User: The target is a DUF2283 domain-containing protein from a Chloroflexota bacterium, and the binder is an antibody Fv.

Target sequence: MEPVKFERQFRTPSSEGYYVTQGDERIGRVDLHFASDVVYATLVVEVDVDEDDVQDIIEQVDEELVLSADVPREDFLVTVYRGKDLGFYSDDFFGEEEEEDEEDF

Starting design: VH: EVQLVQSGAEVKKPGSSVKVSCKASGGSFSFSVVSWVRQAPGQGLEWMGGYYSIDRQTNYAQKFQGRVTITADESTSTAYMELSSLRSEDTAVYYCARTGVTITEGQFREIGGFVYWGQGTLVTVSS VL: DIQMTQSPSSLSASVGDRVTITCRASQSIRDFLNWYQQKPGKAPKLLIYDADKLQSGVPSRFSGSGSGTDFTLTISSLQPEDFATYYCQQDFLGLFTFGQGTKLEIK

Folding the sequences together gives this model.
């Protein structure tokens, strides 16, 4: 499959979340947790992919987001789901997304 | 329109503490990082620490570890920075700053840079 | 903590010049690098985020490049309002560190 791109959604002191895109299309997401010597990931694929495509995405995540960080990585543990984005929810926002002009120009 | 409004200037004695507030007007801290950055007269910018609203964790620059405490009250959209054991070298303008957040059609995204800055709070430490 | 080193510390240039300012991280920060402009008596203003993305409302004469440890801010044609101090800042994995600044003065 063609290489994907990663667009950072969020970060914390020990975790990062990314949208996975191909061209201009969002095709999934990956969340990373940097434990002491182990990196744990959850990958959600939102399009039809085969096992080789999943493996290619995992290898690209490892190379671009994990190994490139130059941190200890004794293992890279990945759980993969096939799924659909059902929306964004928070205490201030339930089920319907709107463009938020006040946060971004 | 998000605006960060800080508490007023303070004059402090060496050895005391100062607590500066930063209130978000027209917005909140949700999904963002709220940081404190200081600038001594004629000097550069110095990051002191930050509050990560997603997991409610804080990180501090090593230089300030043990002297600075950053807290936030998300219900009032107010962050606080307290610096203890003040010295004359702590005379500076203290800024709060917040990263950008966009929320569109099933996505949110923090853009990483400090998009919003408070007006600054001058803290003068003199005997 | 990750250290950020800017070069040069000061620079004199004329209106219309192409200006470059560099920033080096003590370890890889991937593309988590931001650029700010600060004028005297004012809070800093974000110019570039994620190494090469232009912040909304910032003139297109500003651009950023680089990844890993070496980063560049470029002003393609210097304007009178661009005389200021410029800072790089890393935001890798929950830490934020500023470079020491580059003062850009009119020649």
């Amino acid at each position: 499959m063609e290489p994907v791109k990663f667009e950072r959604q969020f970060r914390t002191p020990s975790s990062e979340g990314y949208y996975v895109t191909q061209g201009d299309e969002r095709i999934g997401r990956v969340d990373l947790h940097f434990a002491s010597d182990v990196v744990y990931a959850t990958l959600v694929v939102e399009v039809d992919v085969d096992e080789d495509d999943v493996q290619d995405i995992i290898e690209q995540v490892d190379e671009e987001l994990v190994l490139s960080a130059d941190v200890p990585r004794e293992d890279f543990l990945v759980t993969v789901y096939r799924g659909k984005d059902l929306g964004f929810y928070s205490d201030d926002f339930f089920g319907e997304e709107e463009e938020e002009d006040e946060e971004d120009f | 329109e998000v605006q960060l409004v800080q508490s007023g200037a303070e004059v402090k004695k060496p050895g005391s503490s100062v607590k500066v507030s930063c209130k978000a007007s027209g917005g909140s801290f949700s999904f963002s990082v709220v940081s404190w950055v200081r600038q001594a007269p004629g000097q550069g910018l110095e990051w002191m620490g930050g509050y990560y609203s997603i997991d409610r964790q804080t990180n501090y620059a090593q230089k300030f570890q043990g002297r600075v405490t950053i807290t936030a009250d998300e219900s009032t959209s107010t962050a606080y920075m307290e610096l203890s054991s003040l010295r004359s070298e702590d005379t500076a303008v203290y800024y709060c700053a917040r990263t950008g957040v966009t929320i569109t059609e099933g996505q949110f995204r923090e853009i990483g840079g400090f998009v919003y800055w408070g007006q600054g709070t001058l803290v003068t430490v003199s005997s | 903590d990750i250290q950020m080193t800017q070069s040069p510390s000061s620079l004199s240039a004329s209106v219309g010049d192409r200006v470059t300012i560099t920033c080096r991280a003590s370890q890889s920060i991937r593309d988590f690098l931001n650029w700010y402009q600060q004028k005297p008596g004012k809070a800093p203003k974000l110019l570039i985020y994620d190494a090469d993305k232009l912040q909304s409302g910032v003139p297109s004469r500003f651009s950023g490049s680089g990844s890993g440890t070496d980063f560049t801010l470029t002003i393609s044609s210097l304007q009178p309002e661009d005389f200021a101090t410029y800072y790089c800042q890393q935001d890798f994995l929950g830490l934020f560190t500023f470079g020491q600044g580059t003062k850009l003065e009119i020649k």

How does the binder sit?

Expert: Every structure and outcome here is predicted, not measured. Numbering is sequential along each chain, with HC and LC marking the binder's heavy and light chains.

CDR-H3 runs along the target's E7–T12 strand. HC F108 packs against target Q9, F10 and F88, while HC R109 and E110 form salt bridges with target E7 and R11. LC D91 pairs with target R8 and R11. CDR-H2 covers target F10 through P13, and HC F31 rests on target F88 and S90.

User: How does HC Y52K + LC D91E alter recognition of the target?

Expert: Predicted recognition worsens. In the parent, HC Y52 lies against target R11, T12 and P13, and LC D91 holds both arginines. The mutant has no reliable pose, so its contacts are unknown. Lysine might repel target R11, or glutamate might be too long, but the two effects cannot be separated.

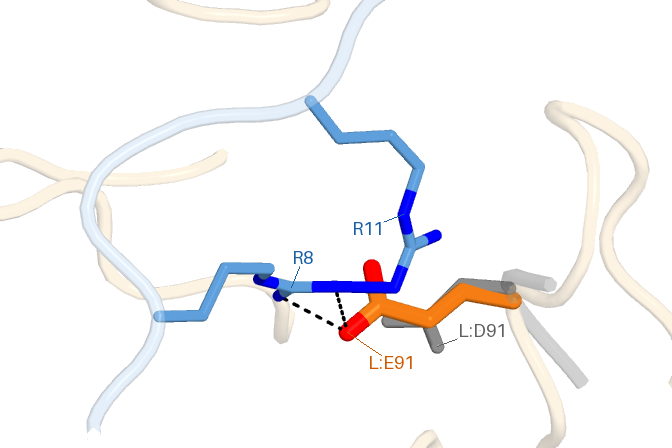
LC D91E beside target R8 and R11, with the old side chain gray, the new one orange and target residues blue. In every panel, a dashed line is a polar contact in that particular model; the text follows the consensus of the predictions, so the two can differ.

User: Does LC L93Q bring stronger binding than the parent's?

Expert: Yes, stronger binding is predicted, and this becomes the parent. The leucine packs against target E16 and F34, whereas glutamine only grazes target P13, F34 and V71. The pose shifts, LC D31 replaces LC D91 as the partner of target R8, and LC R30 reaches target A69, though it also nears the like-charged R8. The benefit may come from this reseating, since glutamine itself contributes little contact.

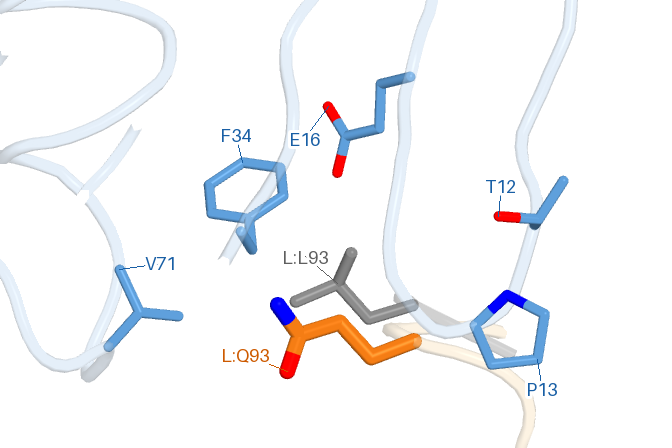
LC L93Q with target T12, P13, E16, F34 and V71.

User: If we introduce LC S28A + F92L, should we expect improvement?

Expert: No, expect a decline. LC S28 hydrogen-bonds to the backbone of target S68 and, through its own backbone, to target D70. Alanine lacks the hydroxyl and merely brushes S68. The smaller leucine at LC 92 keeps target A69 but loses V71. Either change could loosen the hold on this loop.

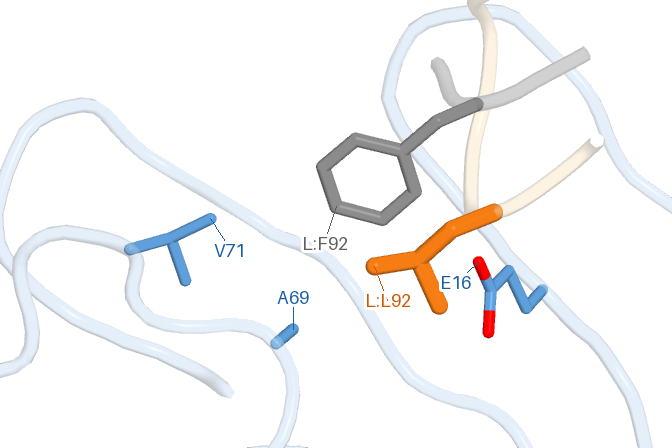
LC F92L with target E16, A69 and V71.

User: How would binding shift with HC I54P + R109G?

Expert: It would likely weaken. Proline gives up the isoleucine's packing on target F10 and T12, and glycine removes the salt bridge to target E7. The pose moves, and HC E110 loses its salt bridge to target R11. Both mutations remove contacts, so neither can be blamed alone.

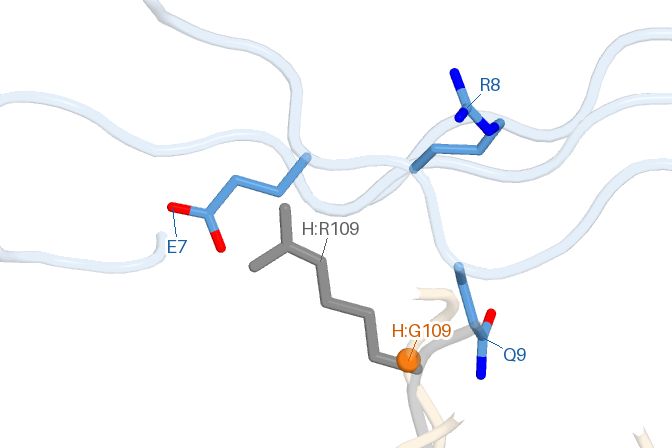
HC R109G with target E7, R8 and Q9.

User: What does HC E105L + LC S28H do to recognition?

Expert: It is predicted to worsen. Neither side chain at HC 105 has a lasting target contact. LC H28 leans on target S68 without the serine's hydrogen bonds, and the shifted pose separates LC D31 from target R8. Histidine may be too bulky here, though the leucine could also matter.

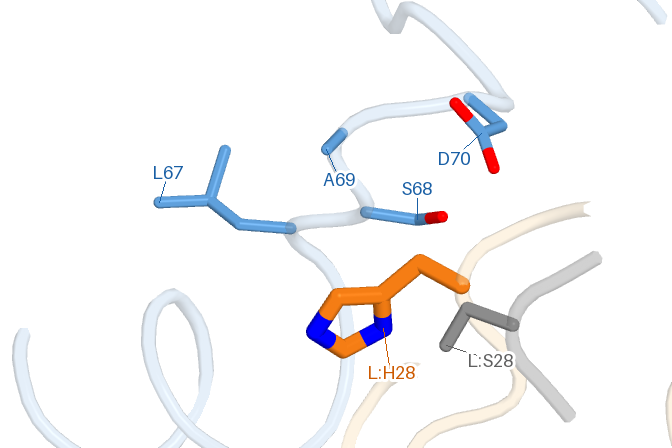
LC S28H with target L67, S68, A69 and D70.

User: Does HC G27H strengthen binding?

Expert: No, predicted binding roughly matches the parent's, and the mutation is not kept. Histidine reaches target D104 and F105, which glycine does not. These end an acidic, probably flexible tail, where extra contact may be worth little.

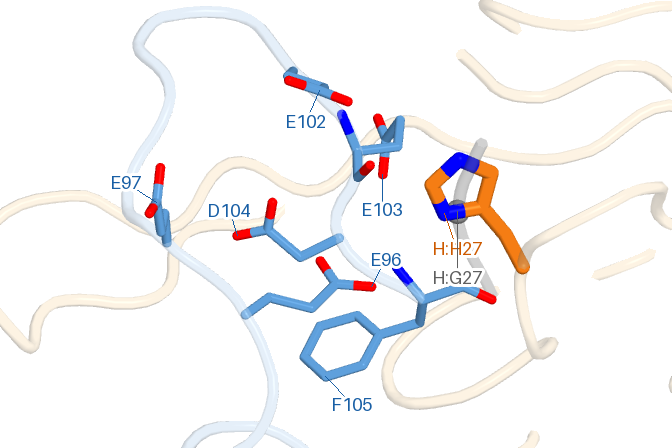
HC G27H with target E96, E97 and E102 through F105.

User: Should we expect LC F32Q to improve the binder?

Expert: No, expect weaker binding. The phenylalanine packs against target R8, R11 and E16, while glutamine scarcely reaches them. The salt bridge from LC D31 to target R8 also disappears. An aromatic face probably suits these long charged side chains, offering a flat surface and possibly cation–π attraction for the arginines.

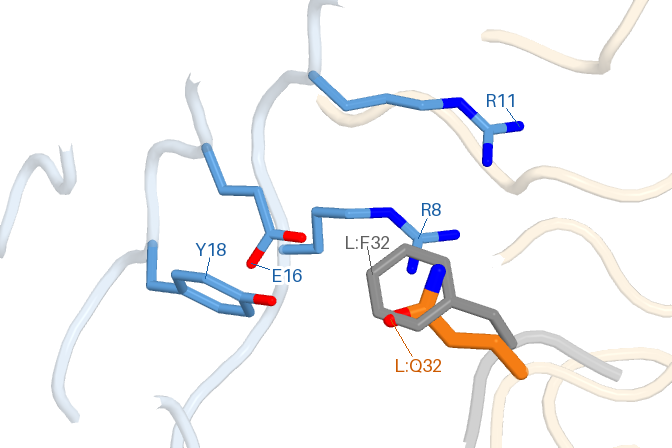
LC F32Q with target R8, R11, E16 and Y18.

User: How would binding respond to HC G106D?

Expert: It would probably strengthen, making this the new parent. Glycine just skims target F88, and aspartate has no persistent contact, so the effect looks indirect. LC D91 regains packing and a backbone hydrogen bond with target R11, and LC R30 moves away from target R8, although HC F108 loses its hydrogen bond to target Y19. Replacing glycine may restrict CDR-H3 to a useful shape.

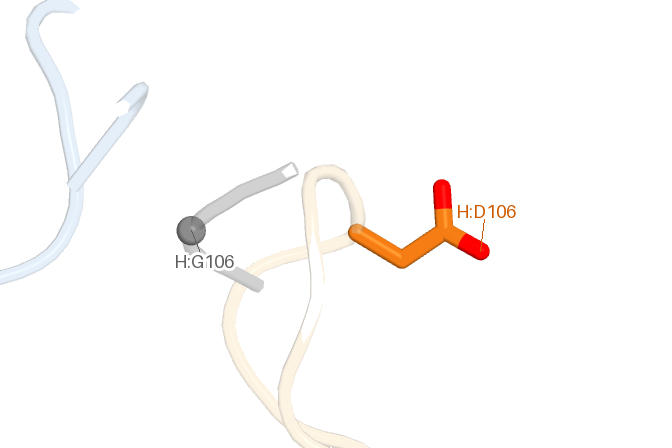
HC G106D, with the old binder laid onto the new pose and no target residue near enough to draw.

User: How does HC F108I affect recognition?

Expert: Modelled recognition worsens. Phenylalanine spans target Q9, F10 and F88, with a backbone hydrogen bond to Q9. Isoleucine keeps only F88, and neighbouring HC R109 loses its hydrogen bond to the target R8 backbone. The site appears to need the ring's reach as well as its hydrophobicity.

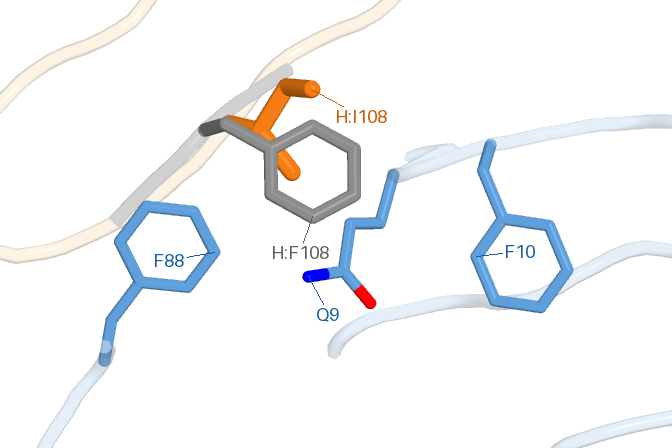
HC F108I with target Q9, F10 and F88.

User: Does HC T104I + LC D91Q give stronger binding?

Expert: No, predicted binding weakens sharply. HC 104 has no regular target contact in either form. LC Q91 still touches target R11 but loses the salt bridge and backbone hydrogen bond. The pose shifts, taking HC I54 and F108 off target F10. The lost charge is a plausible cause, though it is not isolated.

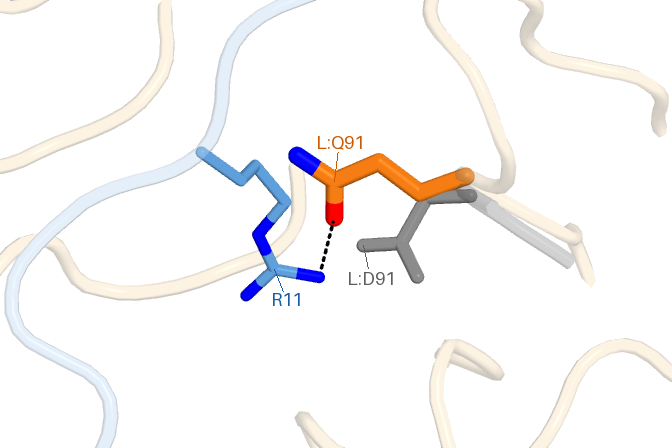
LC D91Q with target R11.

User: If we introduce HC I54V, should the binder improve?

Expert: No, expect a steep decline. Isoleucine touches target F10, but valine, one carbon smaller, makes no dependable contact. As the pose moves, HC D55 leaves target T12 and HC F31 leaves target F88 and S90. That small hydrophobic contact may steady this whole side of the interface.

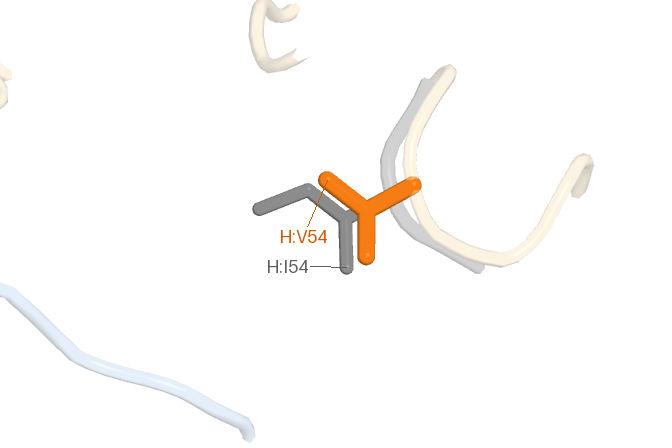
HC I54V, with the old binder laid onto the new pose and no target residue within drawing range.

User: How would binding shift with HC E105D?

Expert: It would likely weaken. Glutamate has no stable target contact, and aspartate only grazes target F93, while HC I103 loses its packing on that residue. The shorter side chain may alter the loop, but the contacts offer little explanation.

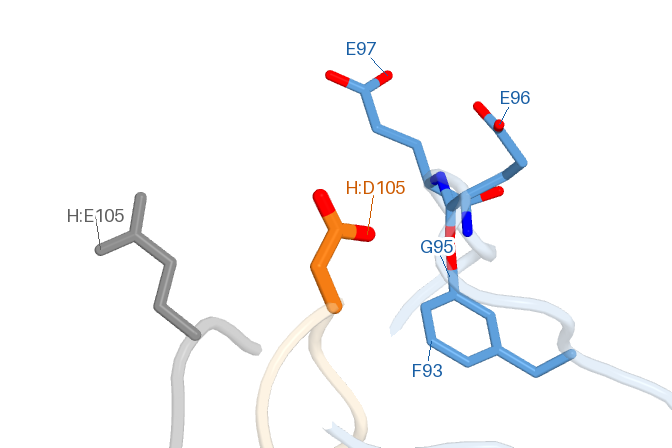
HC E105D, with the old binder laid onto the new pose, near target F93, G95, E96 and E97.

User: How does HC I103F change recognition?

Expert: Predicted recognition becomes much worse. The larger side chain trades target F93 for F105, and HC V2 and Y116 pick up target D104. Meanwhile HC R109 loses its hydrogen bond to the target R8 backbone. New tail contacts apparently cannot offset the disturbance elsewhere.

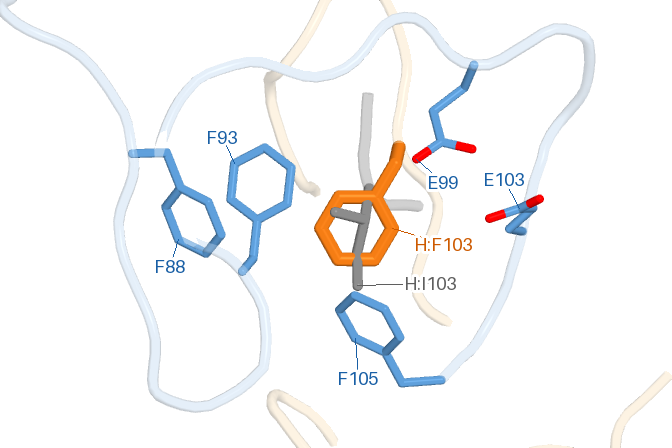
HC I103F with target F88, F93, E99, E103 and F105.

User: Does HC D106P bind more strongly than the parent?

Expert: No, binding is predicted to be far weaker. Unlike aspartate, proline packs against target E7 and Y19, and further tail contacts appear. However, HC I103 leaves target F93, and HC R109 again loses the target R8 backbone. Proline may force an unsuitable bend, so restricting this loop is not enough in itself.

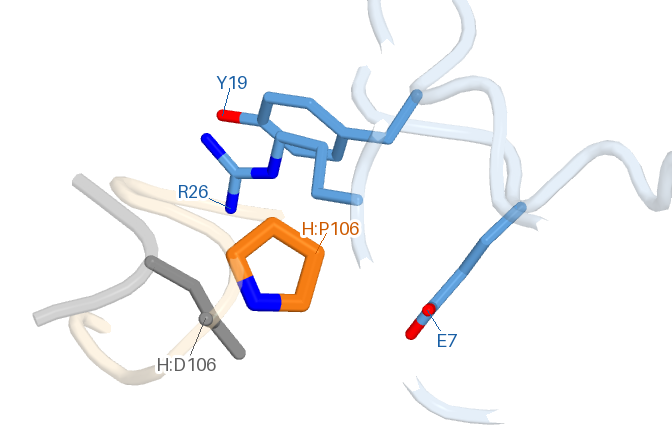
HC D106P with target E7, Y19 and R26.

User: Should we expect improvement from HC V33D + I103K?

Expert: No, expect a large decline. Aspartate loses the valine's faint contact with target R11. Lysine leaves target F93 for F88 and hydrogen-bonds to target S90 and, backbone to backbone, E98. In the shifted pose, HC F31 loses target F88 and S90, and HC I54 loses target F10. Either new charge might unsettle this packing.

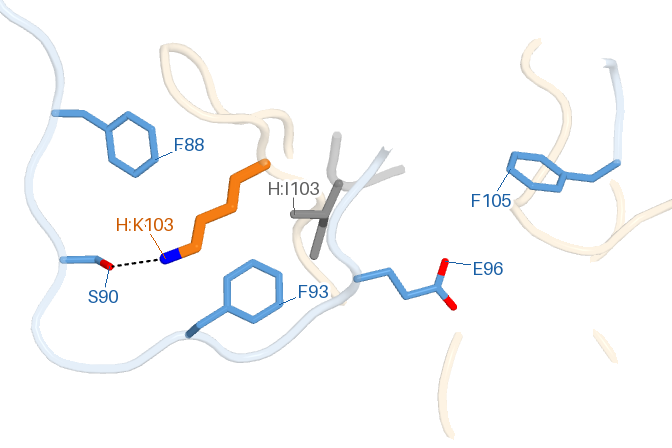
HC I103K with target F88, S90, F93, E96 and F105.

User: How would binding shift with HC Y52F + E110D?

Expert: It would probably strengthen, and both mutations carry forward into the parent. HC F52 packs on target T12 as well as P13. HC D110 keeps the backbone pairing with target Q9 and now forms salt bridges with both target R8 and R11, where glutamate holds only R11. The shorter acid may fit better between the arginines, though the gain belongs to the pair.

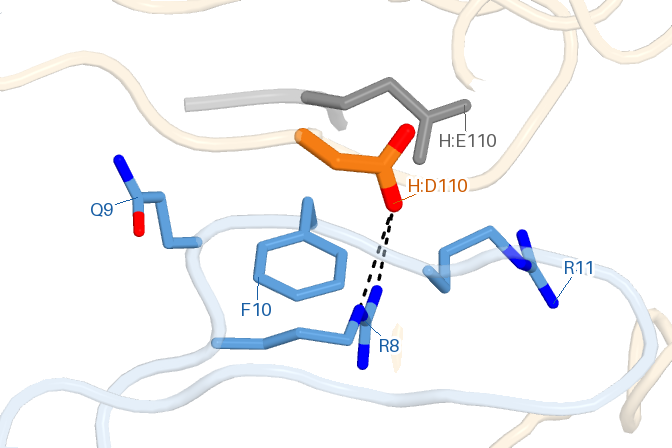
HC E110D with target R8, Q9, F10 and R11.

User: How does HC S28T alter recognition?

Expert: It worsens in the prediction. Neither residue holds the target, yet the pose shifts. HC D55 leaves target T12, HC Q107 leaves target Y19, and HC R109 approaches the like-charged target R26. The contacts do not show why an added methyl group has this effect.

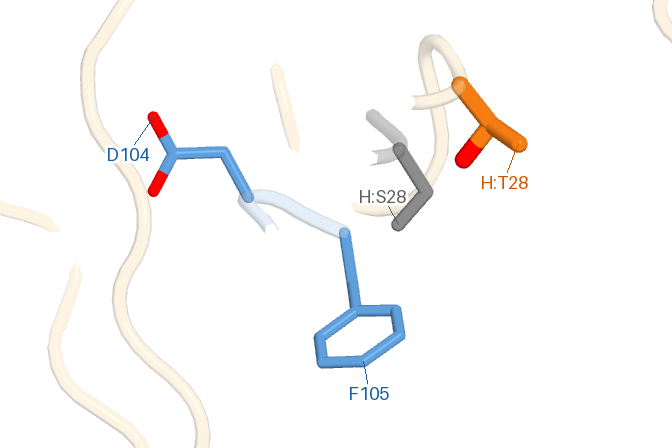
HC S28T with target D104 and F105.

User: Which design is best overall?

Expert: The one carrying LC L93Q and HC Y52F + G106D + E110D. It has a confidently modelled interface and is predicted to bind far better than the starting design.

Final sequence: VH: EVQLVQSGAEVKKPGSSVKVSCKASGGSFSFSVVSWVRQAPGQGLEWMGGYFSIDRQTNYAQKFQGRVTITADESTSTAYMELSSLRSEDTAVYYCARTGVTITEDQFRDIGGFVYWGQGTLVTVSS VL: DIQMTQSPSSLSASVGDRVTITCRASQSIRDFLNWYQQKPGKAPKLLIYDADKLQSGVPSRFSGSGSGTDFTLTISSLQPEDFATYYCQQDFQGLFTFGQGTKLEIK

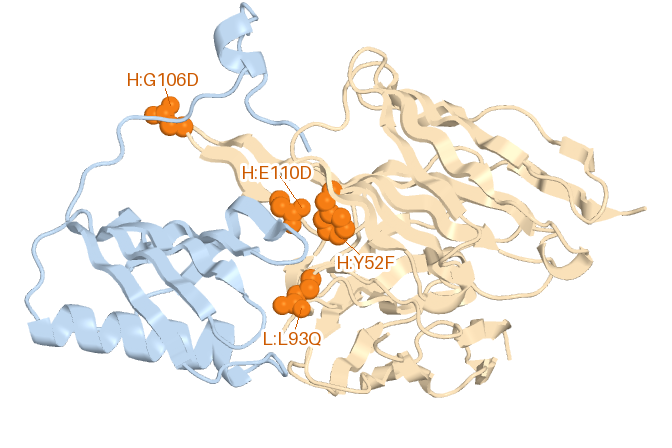
The final complex, with the target pale blue, the binder pale orange and side chains that differ from the start as orange spheres.

User: What does this target want from a binder?

Expert: The predictions favor a hold on the target's E7–T12 strand with matched charges. Aspartates at HC 110, LC 91 and LC 50 meet target R8 and R11, while HC R109 meets target E7. Around these, they favor aromatic rings at HC 108 and LC 32, and isoleucine at HC 54 beside HC F52. LC S28, R30 and F92 hold the target's S68–V71 region, although their individual contributions are not isolated.

They also favor LC Q93 and HC D106, which probably help through positioning, and retaining HC S28, I103 and E105. Avoid shrinking the main hydrophobic contacts, removing charges that face the strand, putting proline at HC 106 or chasing contacts with the acidic tail. Even conservative swaps outside the interface can lower predicted binding.